Scientist: The site we want to cover is chemically mixed. Helices on the target set acidic side chains beside exposed methionines, with an arginine and histidines close by. How does a small binding domain satisfy charge and grease at once? The target is a transposase-like protein from Lactobacillales, perhaps only one domain of it, and the binder is a nanobody, a single antibody domain that makes contact through three loops, CDR1 to CDR3.
Target sequence: MTMQKHSSELNYARSSVYSLRYHLILVTKYRRDVLIGDIKTELEELLKSMTEQFSGKIIEINIMPDHVHMLIDASPKHSISSMMKGYKGVSARMLFMHHPEIKEKLCGGHLWQPSYFACTVSERSEDMIREYIIKQKKSKGKI
Starting nanobody: DVQLQASGGGSVQAGGSLRLSCVASQNGVLKFSAGWYRQVPGSQRERVALIRRTSTEYAGSVEGRFTISRDNAKNSIYLQMNNLKPEDSAVYYCRAELWREYWGQGTQVTVSS

This is the structural model for those sequences.
Amino acid sequence: MTMQKHSSELNYARSSVYSLRYHLILVTKYRRDVLIGDIKTELEELLKSMTEQFSGKIIEINIMPDHVHMLIDASPKHSISSMMKGYKGVSARMLFMHHPEIKEKLCGGHLWQPSYFACTVSERSEDMIREYIIKQKKSKGKI
Amino acid sequence: DVQLQASGGGSVQAGGSLRLSCVASQNGVLKFSAGWYRQVPGSQRERVALIRRTSTEYAGSVEGRFTISRDNAKNSIYLQMNNLKPEDSAVYYCRAELWREYWGQGTQVTVSS
């Protein structure tokens, strides 16, 4: 099976070719509805800028009052855990600094729940990948 | 990697003016929390001016004489320094904070009487 060129763009680095896409979800502490108005606007700007610093880009983002959904095109240079730590830490620090009224709803000084959701996203189904691997075993390309 | 490059330093007589520039290698780095610091040999770096997303803040010793500004289209911040005094002589560093703290390499300002 040759590598296909689809609507998903491949990324090229010195020693790798990759397409790493993640669906990420962040939830506000206690599910408080704080991500509204200018807070929402700045948060979107922060997440876009930070994703670029992680050598990735946001494909799609939706900010609801109490949570964020992102689809990102990521780099293998940065783990999901380190990116999530950065997203949460930087956004909390900047938003509390620039919008101190948030602390009236979140007096403990934490913007986000400590947990997050992350899942990989692919145009290819798991079944298609499994079938390709099985065919390689039959054709002596068992590796 | 993000790089900040500071420029615009030089020598000027007291009462003169200089404009410092700092350019970031990536978009958005200077947009949220950035500023200028200065250092005289043997001393700690001291804050001169801050620019946040929507506000500015100045050290008392420079307020009214220095103006910080930002041009997001050029990924740049500036420090307009008017009515310069010999005590303003220092190496000036730009700083930004986003995922990490970023510093420029500095530009020398020398004010002679």
């Amino acid at each position: 099976m040759t590598m296909q060129k689809h609507s998903s763009e491949l990324n090229y680095a010195r020693s790798s070719v990759y397409s790493l896409r993640y669906h990420l979800i962040l939830v506000t502490k206690y599910r408080r509805d704080v991500l509204i108005g200018d807070i929402k606007t700045e948060l979107e700007e922060l997440l876009k800028s930070m994703t670029e610093q992680f050598s990735g880009k946001i494909i799609e983002i939706n900010i609801m009052p109490d949570h964020v959904h992102m689809l990102i095109d990521a780099s293998p240079k940065h783990s999901i855990s380190s990116m999530m730590k950065g997203y949460k830490g930087v956004s909390a620090r900047m938003l509390f600094m620039h919008h101190p009224e948030i602390k009236e709803k979140l007096c403990g000084g934490h913007l986000w729940q400590p947990s997050y959701f992350a899942c990989t996203v692919s145009e290819r189904s798991e079944d298609m990948i499994r079938e390709y691997i099985i065919k390689q075993k039959k054709s002596k390309g068992k590796i | 990697d993000v790089q900040l490059q500071a420029s615009g330093g030089g020598s000027v007589q007291a009462g003169g003016s200089l404009r410092l520039s700092c350019v970031a290698s990536q978009n958005g780095v200077l947009k949220f929390s950035a500023g200028w610091y200065r250092q005289v040999p043997g001393s700690q770096r001291e804050r001169v001016a801050l620019i946040r997303r929507t506000s500015t803040e100045y050290a008392g010793s420079v307020e009214g004489r220095f103006t910080i500004s930002r041009d997001n289209a050029k990924n740049s911040i500036y420090l307009q320094m008017n009515n310069l005094k010999p005590e303003d002589s220092a190496v000036y560093y730009c700083r930004a904070e986003l995922w990490r703290e970023y510093w420029g390499q500095g530009t020398q300002v020398t004010v002679s009487s």

Colleague: Both chains are numbered sequentially as shown, so antibody numbering schemes don't apply. Keep one caution in view: the structures are modelled, and every verdict on binding is a computed estimate drawn from the modelled interface, not a measurement.

Scientist: Then take S33D first, in CDR1. In the start, the binder's S33 is a small side chain packed on the target's M94. What does an acid do there?

Colleague: It is strongly disfavored by the calculation, and the start remains the best design so far. The model no longer settles on a placement for the nanobody, so there are no new contacts to read. A likely reason is that a charged group sits poorly against a methionine, on a surface already rich in acids.

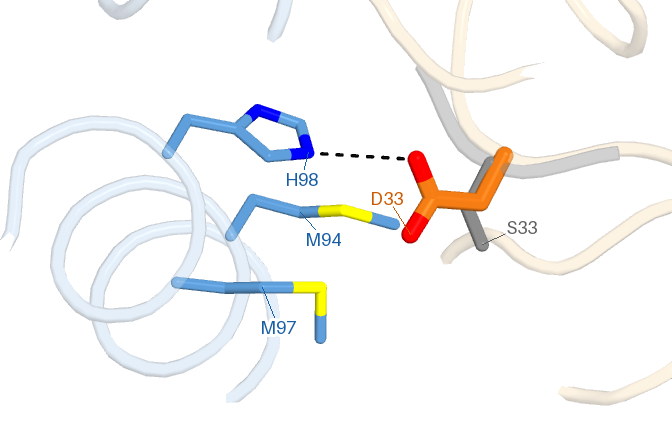
S33D in close-up, with the old side chain in gray, the new one in orange and the target's M94, M97 and H98 in blue. Each close-up shows one of several predicted models, with close polar atoms joined by dashes; the text goes by what most predictions agree on, which may be fewer bonds.

Scientist: Now R53Y, in CDR2, again on the start. The binder's R53 forms salt bridges with the target's D38, E42 and E45, and also packs on E42. What happens when a neutral aromatic ring replaces that charge?

Colleague: This design is predicted to bind more tightly, and it becomes the best design so far. Y53 packs on the target's E42 and E45 and hydrogen-bonds to E45. The contacts alone don't explain why this outweighs three lost salt bridges, though a tyrosine can offer both a broad face and a polar group.

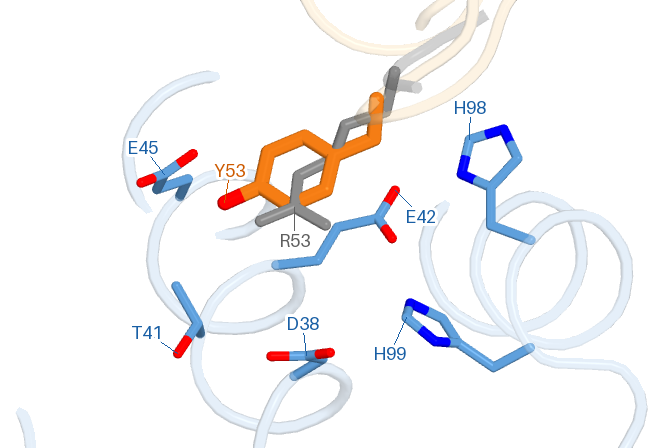
Close-up of R53Y beside the target's D38, T41, E42, E45, H98 and H99.

Scientist: With Y53 kept, the next replacement is L98F in CDR3. The binder's L98 packs on the target's S49, M50 and Q53, while its backbone hydrogen-bonds to R93. Does a larger, aromatic side chain change much?

Colleague: Hardly anything: the two designs come out about level, and L98 stays. F98 keeps the backbone bond to the target's R93 but now packs on M50, V90 and M94. Elsewhere the binder gains contacts with Q53 and V90 and loses some with E42, M97 and E45. Those gains and losses may roughly cancel.

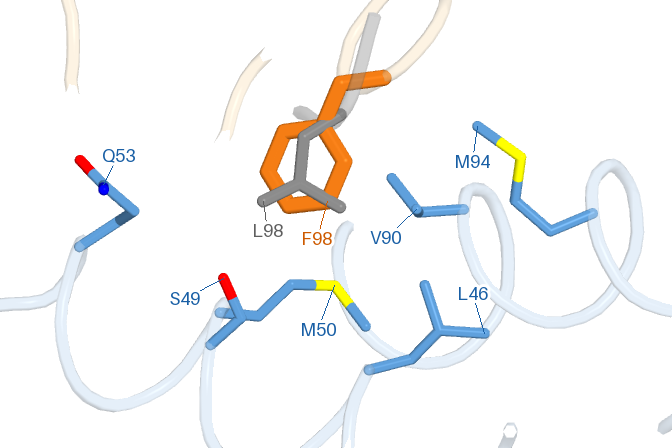
Close-up of L98F, with the target's L46, S49, M50, Q53, V90 and M94.

Scientist: Next, three replacements together on the best design so far: N27A and F32Y in CDR1, and R52Y in CDR2. The binder's N27 only grazes the target's E52. F32 is buried among E42, E45, L46, S49 and M94, with a backbone hydrogen bond to H98. R52 packs on M97 and H98.

Colleague: The combination is a far poorer predicted binder, so none of the three is kept. The modelled complex loses its defined placement, which leaves no contacts to compare. With three changes made at once, the fault can't yet be assigned.

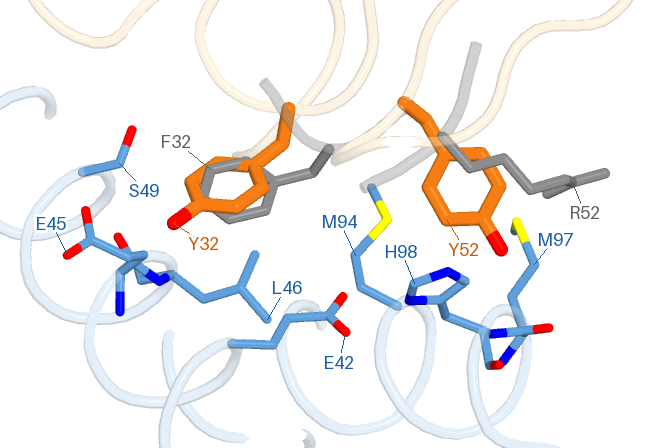
Close-up of F32Y and R52Y near the target's E42, E45, L46, S49, M94, M97 and H98.

Scientist: F32Y by itself, then. It adds just one hydroxyl to the ring that packs among the target's E42, E45, L46, S49 and M94.

Colleague: That alone is heavily disfavored by the calculation, and F32 stays. Again no reliable placement emerges. The added polar group probably fits badly where the ring meets L46 and M94. So F32Y is enough to spoil the triple design, while N27A and R52Y remain unjudged.

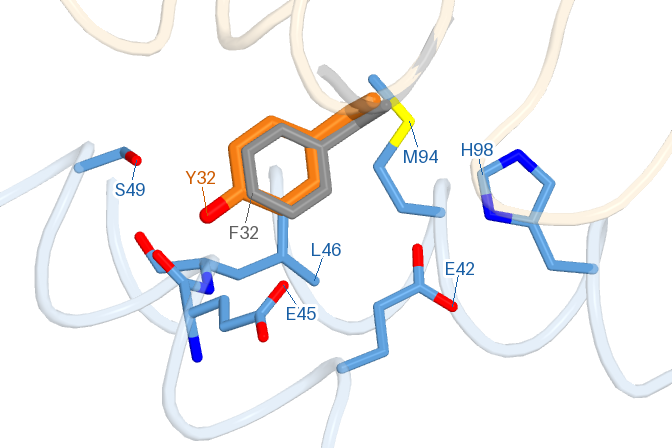
Close-up of F32Y, with the variant laid onto the earlier design's pose, beside the target's E42, E45, L46, S49, M94 and H98.

Scientist: Another trio on the same best design: G28N and S33E in CDR1, and R52H in CDR2. The binder's G28 just brushes the target's S49, S33 packs on M94, and R52 packs on M97 and H98.

Colleague: This design is predicted to bind much more weakly and is set aside. Its placement is lost too. S33E puts an acid where S33D already fared badly, so it is a reasonable suspect, but nothing here separates it from G28N or R52H.

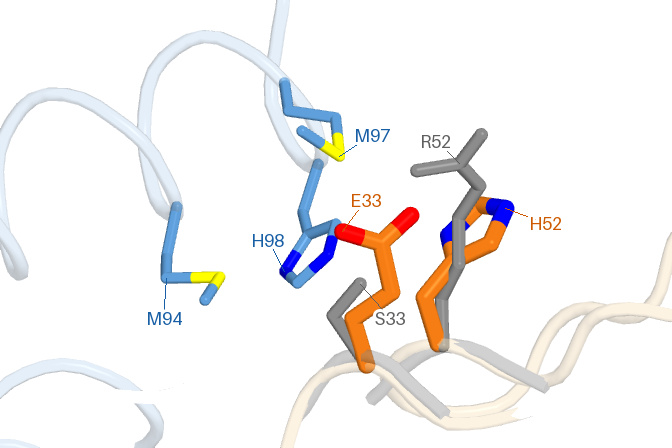
Close-up of S33E and R52H, with the variant laid onto the earlier design's pose, near the target's M94, M97 and H98.

Scientist: What about R52N alone? It trades the long arginine that packs on the target's M97 and H98 for a short polar side chain.

Colleague: The calculation disfavors it, though less severely, and R52 is retained. N52 still packs on the target's H98 but no longer on M97. The simplest inference is that asparagine is too short to cover both.

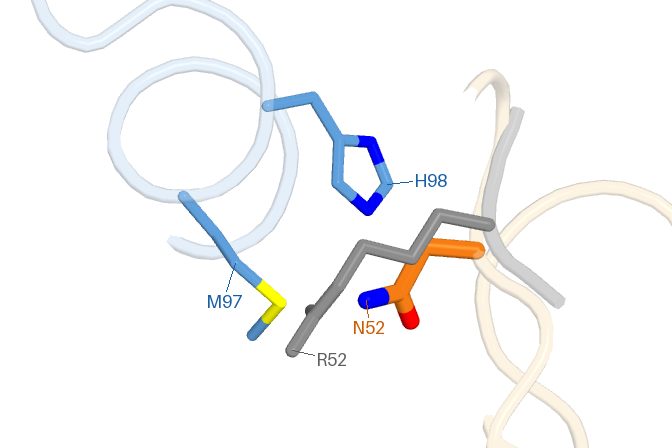
Close-up of R52N beside the target's M97 and H98.

Scientist: Now W99M in CDR3. In the best design so far, the binder's W99 packs on the target's M50, Q53, F54 and H78. Methionine is slimmer and flexible, but it gives up the aromatic ring.

Colleague: W99M is favored by the calculation, and this becomes the best design so far, carrying Y53 and M99. M99 still packs on the target's M50, Q53 and F54, losing only H78. A flexible, greasy side chain may suit this largely nonpolar patch better than a bulky ring.

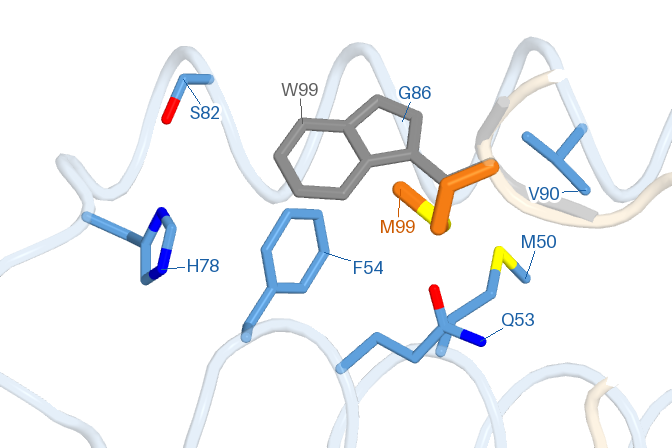
Close-up of W99M, with the target's M50, Q53, F54, H78, S82, G86 and V90.

Scientist: On that new background, S33D comes up again. S33 still packs on the target's M94. Does the acid fare differently now?

Colleague: It is still a poorer predicted binder, though the drop is smaller than on the start, and S33 stays. This time the placement holds: D33 packs on the target's M94 and hydrogen-bonds to H98. However, the backbone bond from the binder's F32 to H98 disappears. One new polar contact apparently doesn't repay the cost of a charge here.

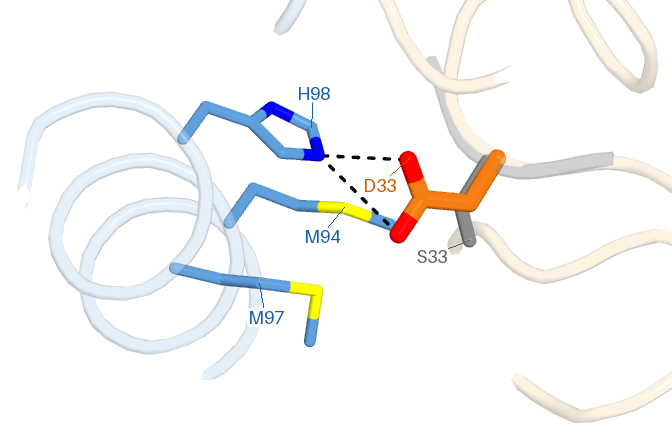
Close-up of S33D on the newer background, with the target's M94, M97 and H98.

Scientist: Then Y53V. The binder's Y53 packs on the target's E42 and E45, and valine would leave a small greasy side chain facing those two acids.

Colleague: The predicted binding weakens greatly, so Y53 is kept. V53 still packs on both E42 and E45, and nearby the binder's K31 shifts its salt bridge from E45 to E52, while F32 no longer packs on E45 or S49. Valine has neither tyrosine's ring nor its polar group, which may matter beside acids, but the contacts don't account for so large a fall.

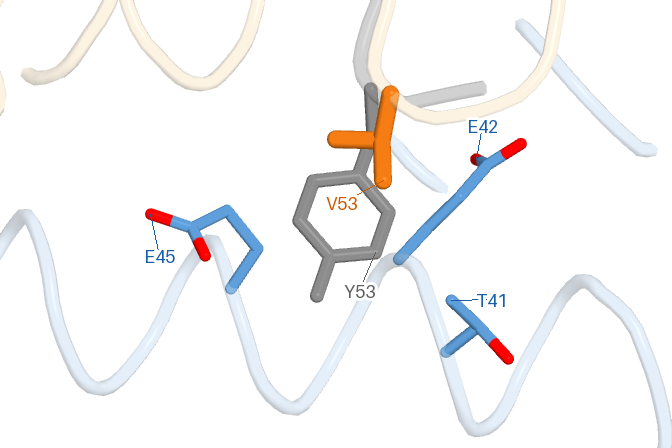
Close-up of Y53V, with the old binder laid onto the new pose, beside the target's T41, E42 and E45.

Scientist: Three more together: G28N in CDR1, T54R in CDR2 and L98F in CDR3. The binder's G28 barely reaches the target's S49, T54 has no steady contact, and L98 packs on S49, M50 and Q53 with its backbone bonded to R93.

Colleague: Together they make a better predicted binder, and all three are carried forward. N28 packs on the target's S49 and hydrogen-bonds to S49 and E52, R54 only skims D38 and T41, and F98 repeats the contacts of L98. N28's new polar contacts are a plausible source of the gain. Still, G28N and T54R are never tested alone, and L98F was neutral only on an earlier background, so the credit stays shared.

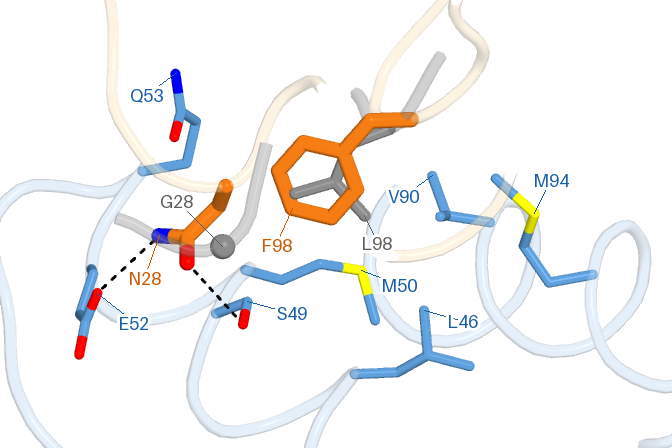
Close-up of G28N and L98F, with the target's L46, S49, M50, E52, Q53, V90 and M94.

Scientist: With those three in place, does S33D behave any differently? S33 again packs on the target's M94.

Colleague: No, it is disfavored once more, and S33 remains. D33 hydrogen-bonds to the target's H98 but gives up M94, and neighboring binder residues lose packing on M94, T41 and R93. Exchanging a contact with a greasy residue for a polar one seems a poor bargain at this spot.

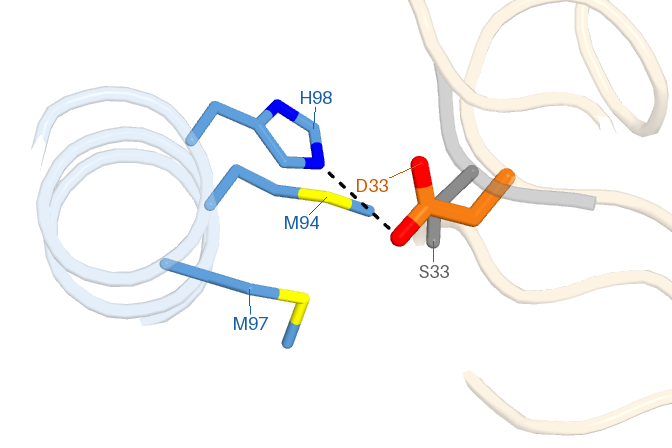
Close-up of S33D on the updated background, with the target's M94, M97 and H98.

Scientist: And S33D joined by V29I in CDR1 and T56I in CDR2? Neither the binder's V29 nor its T56 has a steady contact with the target, while S33 packs on M94.

Colleague: That trio is predicted to bind more weakly, and the best design so far stands. D33 bonds to and packs on the target's H98, I29 merely grazes Q53, and I56 touches nothing steadily. S33D alone already lowers the prediction on this background, so it probably accounts for at least part of the loss.

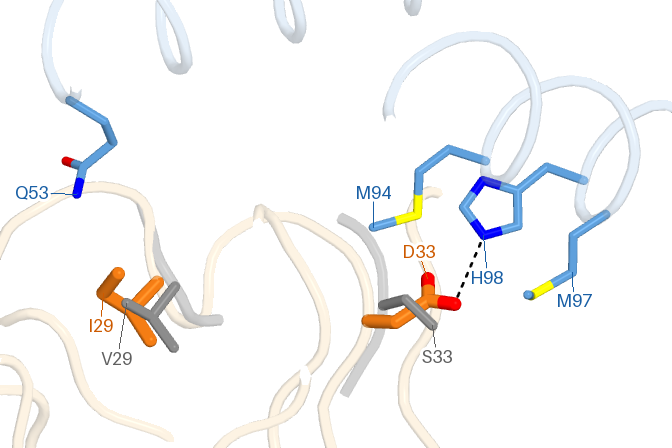
Close-up of V29I and S33D near the target's Q53, M94, M97 and H98.

Scientist: S55R, in CDR2, puts a long positive side chain where the binder's S55 has no steady contact. Could it find one of the acids?

Colleague: The prediction barely moves, and S55 is kept. R55 makes no steady contact either, which fits the flat result.

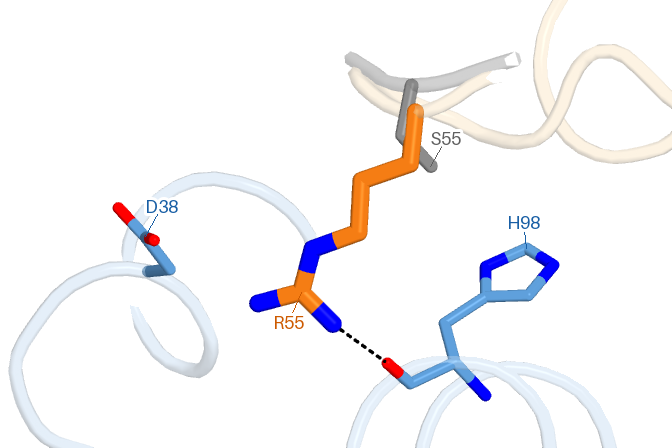
Close-up of S55R, with the target's D38 and H98.

Scientist: And V29I alone, one greasy side chain swapped for a slightly larger one, at a position without steady contact?

Colleague: It is neither favored nor disfavored to any real degree, so V29 stays. I29 also lacks a steady contact, so there is little at the interface to change.

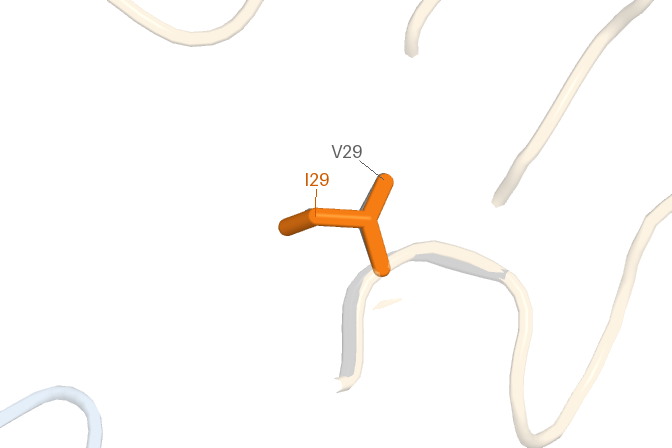
Close-up of V29I, where no target residue is close enough to be drawn.

Scientist: Which design stands at the end, then?

Colleague: The one carrying G28N, R53Y, T54R, L98F and W99M, which is predicted to bind far more tightly than the start. Whether it binds in reality is unknown.
Final nanobody: DVQLQASGGGSVQAGGSLRLSCVASQNNVLKFSAGWYRQVPGSQRERVALIRYRSTEYAGSVEGRFTISRDNAKNSIYLQMNNLKPEDSAVYYCRAEFMREYWGQGTQVTVSS

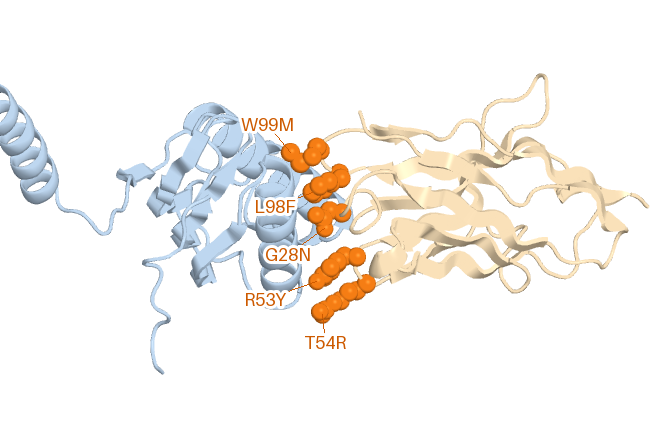
The whole final complex, with the target in pale blue, the binder in pale orange and the side chains that differ from the start as orange spheres.

Scientist: So what does this target want from a binder?

Colleague: The predictions favor a greasy core with polar contacts around it. At binder position 32, they favor phenylalanine against the target's L46 and M94, without an added hydroxyl. At 33 they favor a small, uncharged serine beside M94; aspartate loses on every background tried. Position 53 does best with tyrosine near E42 and E45, ahead of arginine and well ahead of valine.

Scientist: And the rest of the surface?

Colleague: At 52, long arginine is favored over short asparagine near H98; histidine and tyrosine were tried only in combinations. In CDR3, position 98 accepts leucine or phenylalanine over M50 and Q53, and 99 favors flexible methionine over tryptophan near M50 and F54. E97 pairs with the target's R93 throughout the final model, but it is never varied, so its value is only inferred. Asparagine at 28 looks useful for reaching S49 and E52, though it won only in company. Positions 29 and 55 offer little leverage. Above all, the predictions advise against placing an acid beside M94, or assuming that more salt bridges must mean a better design.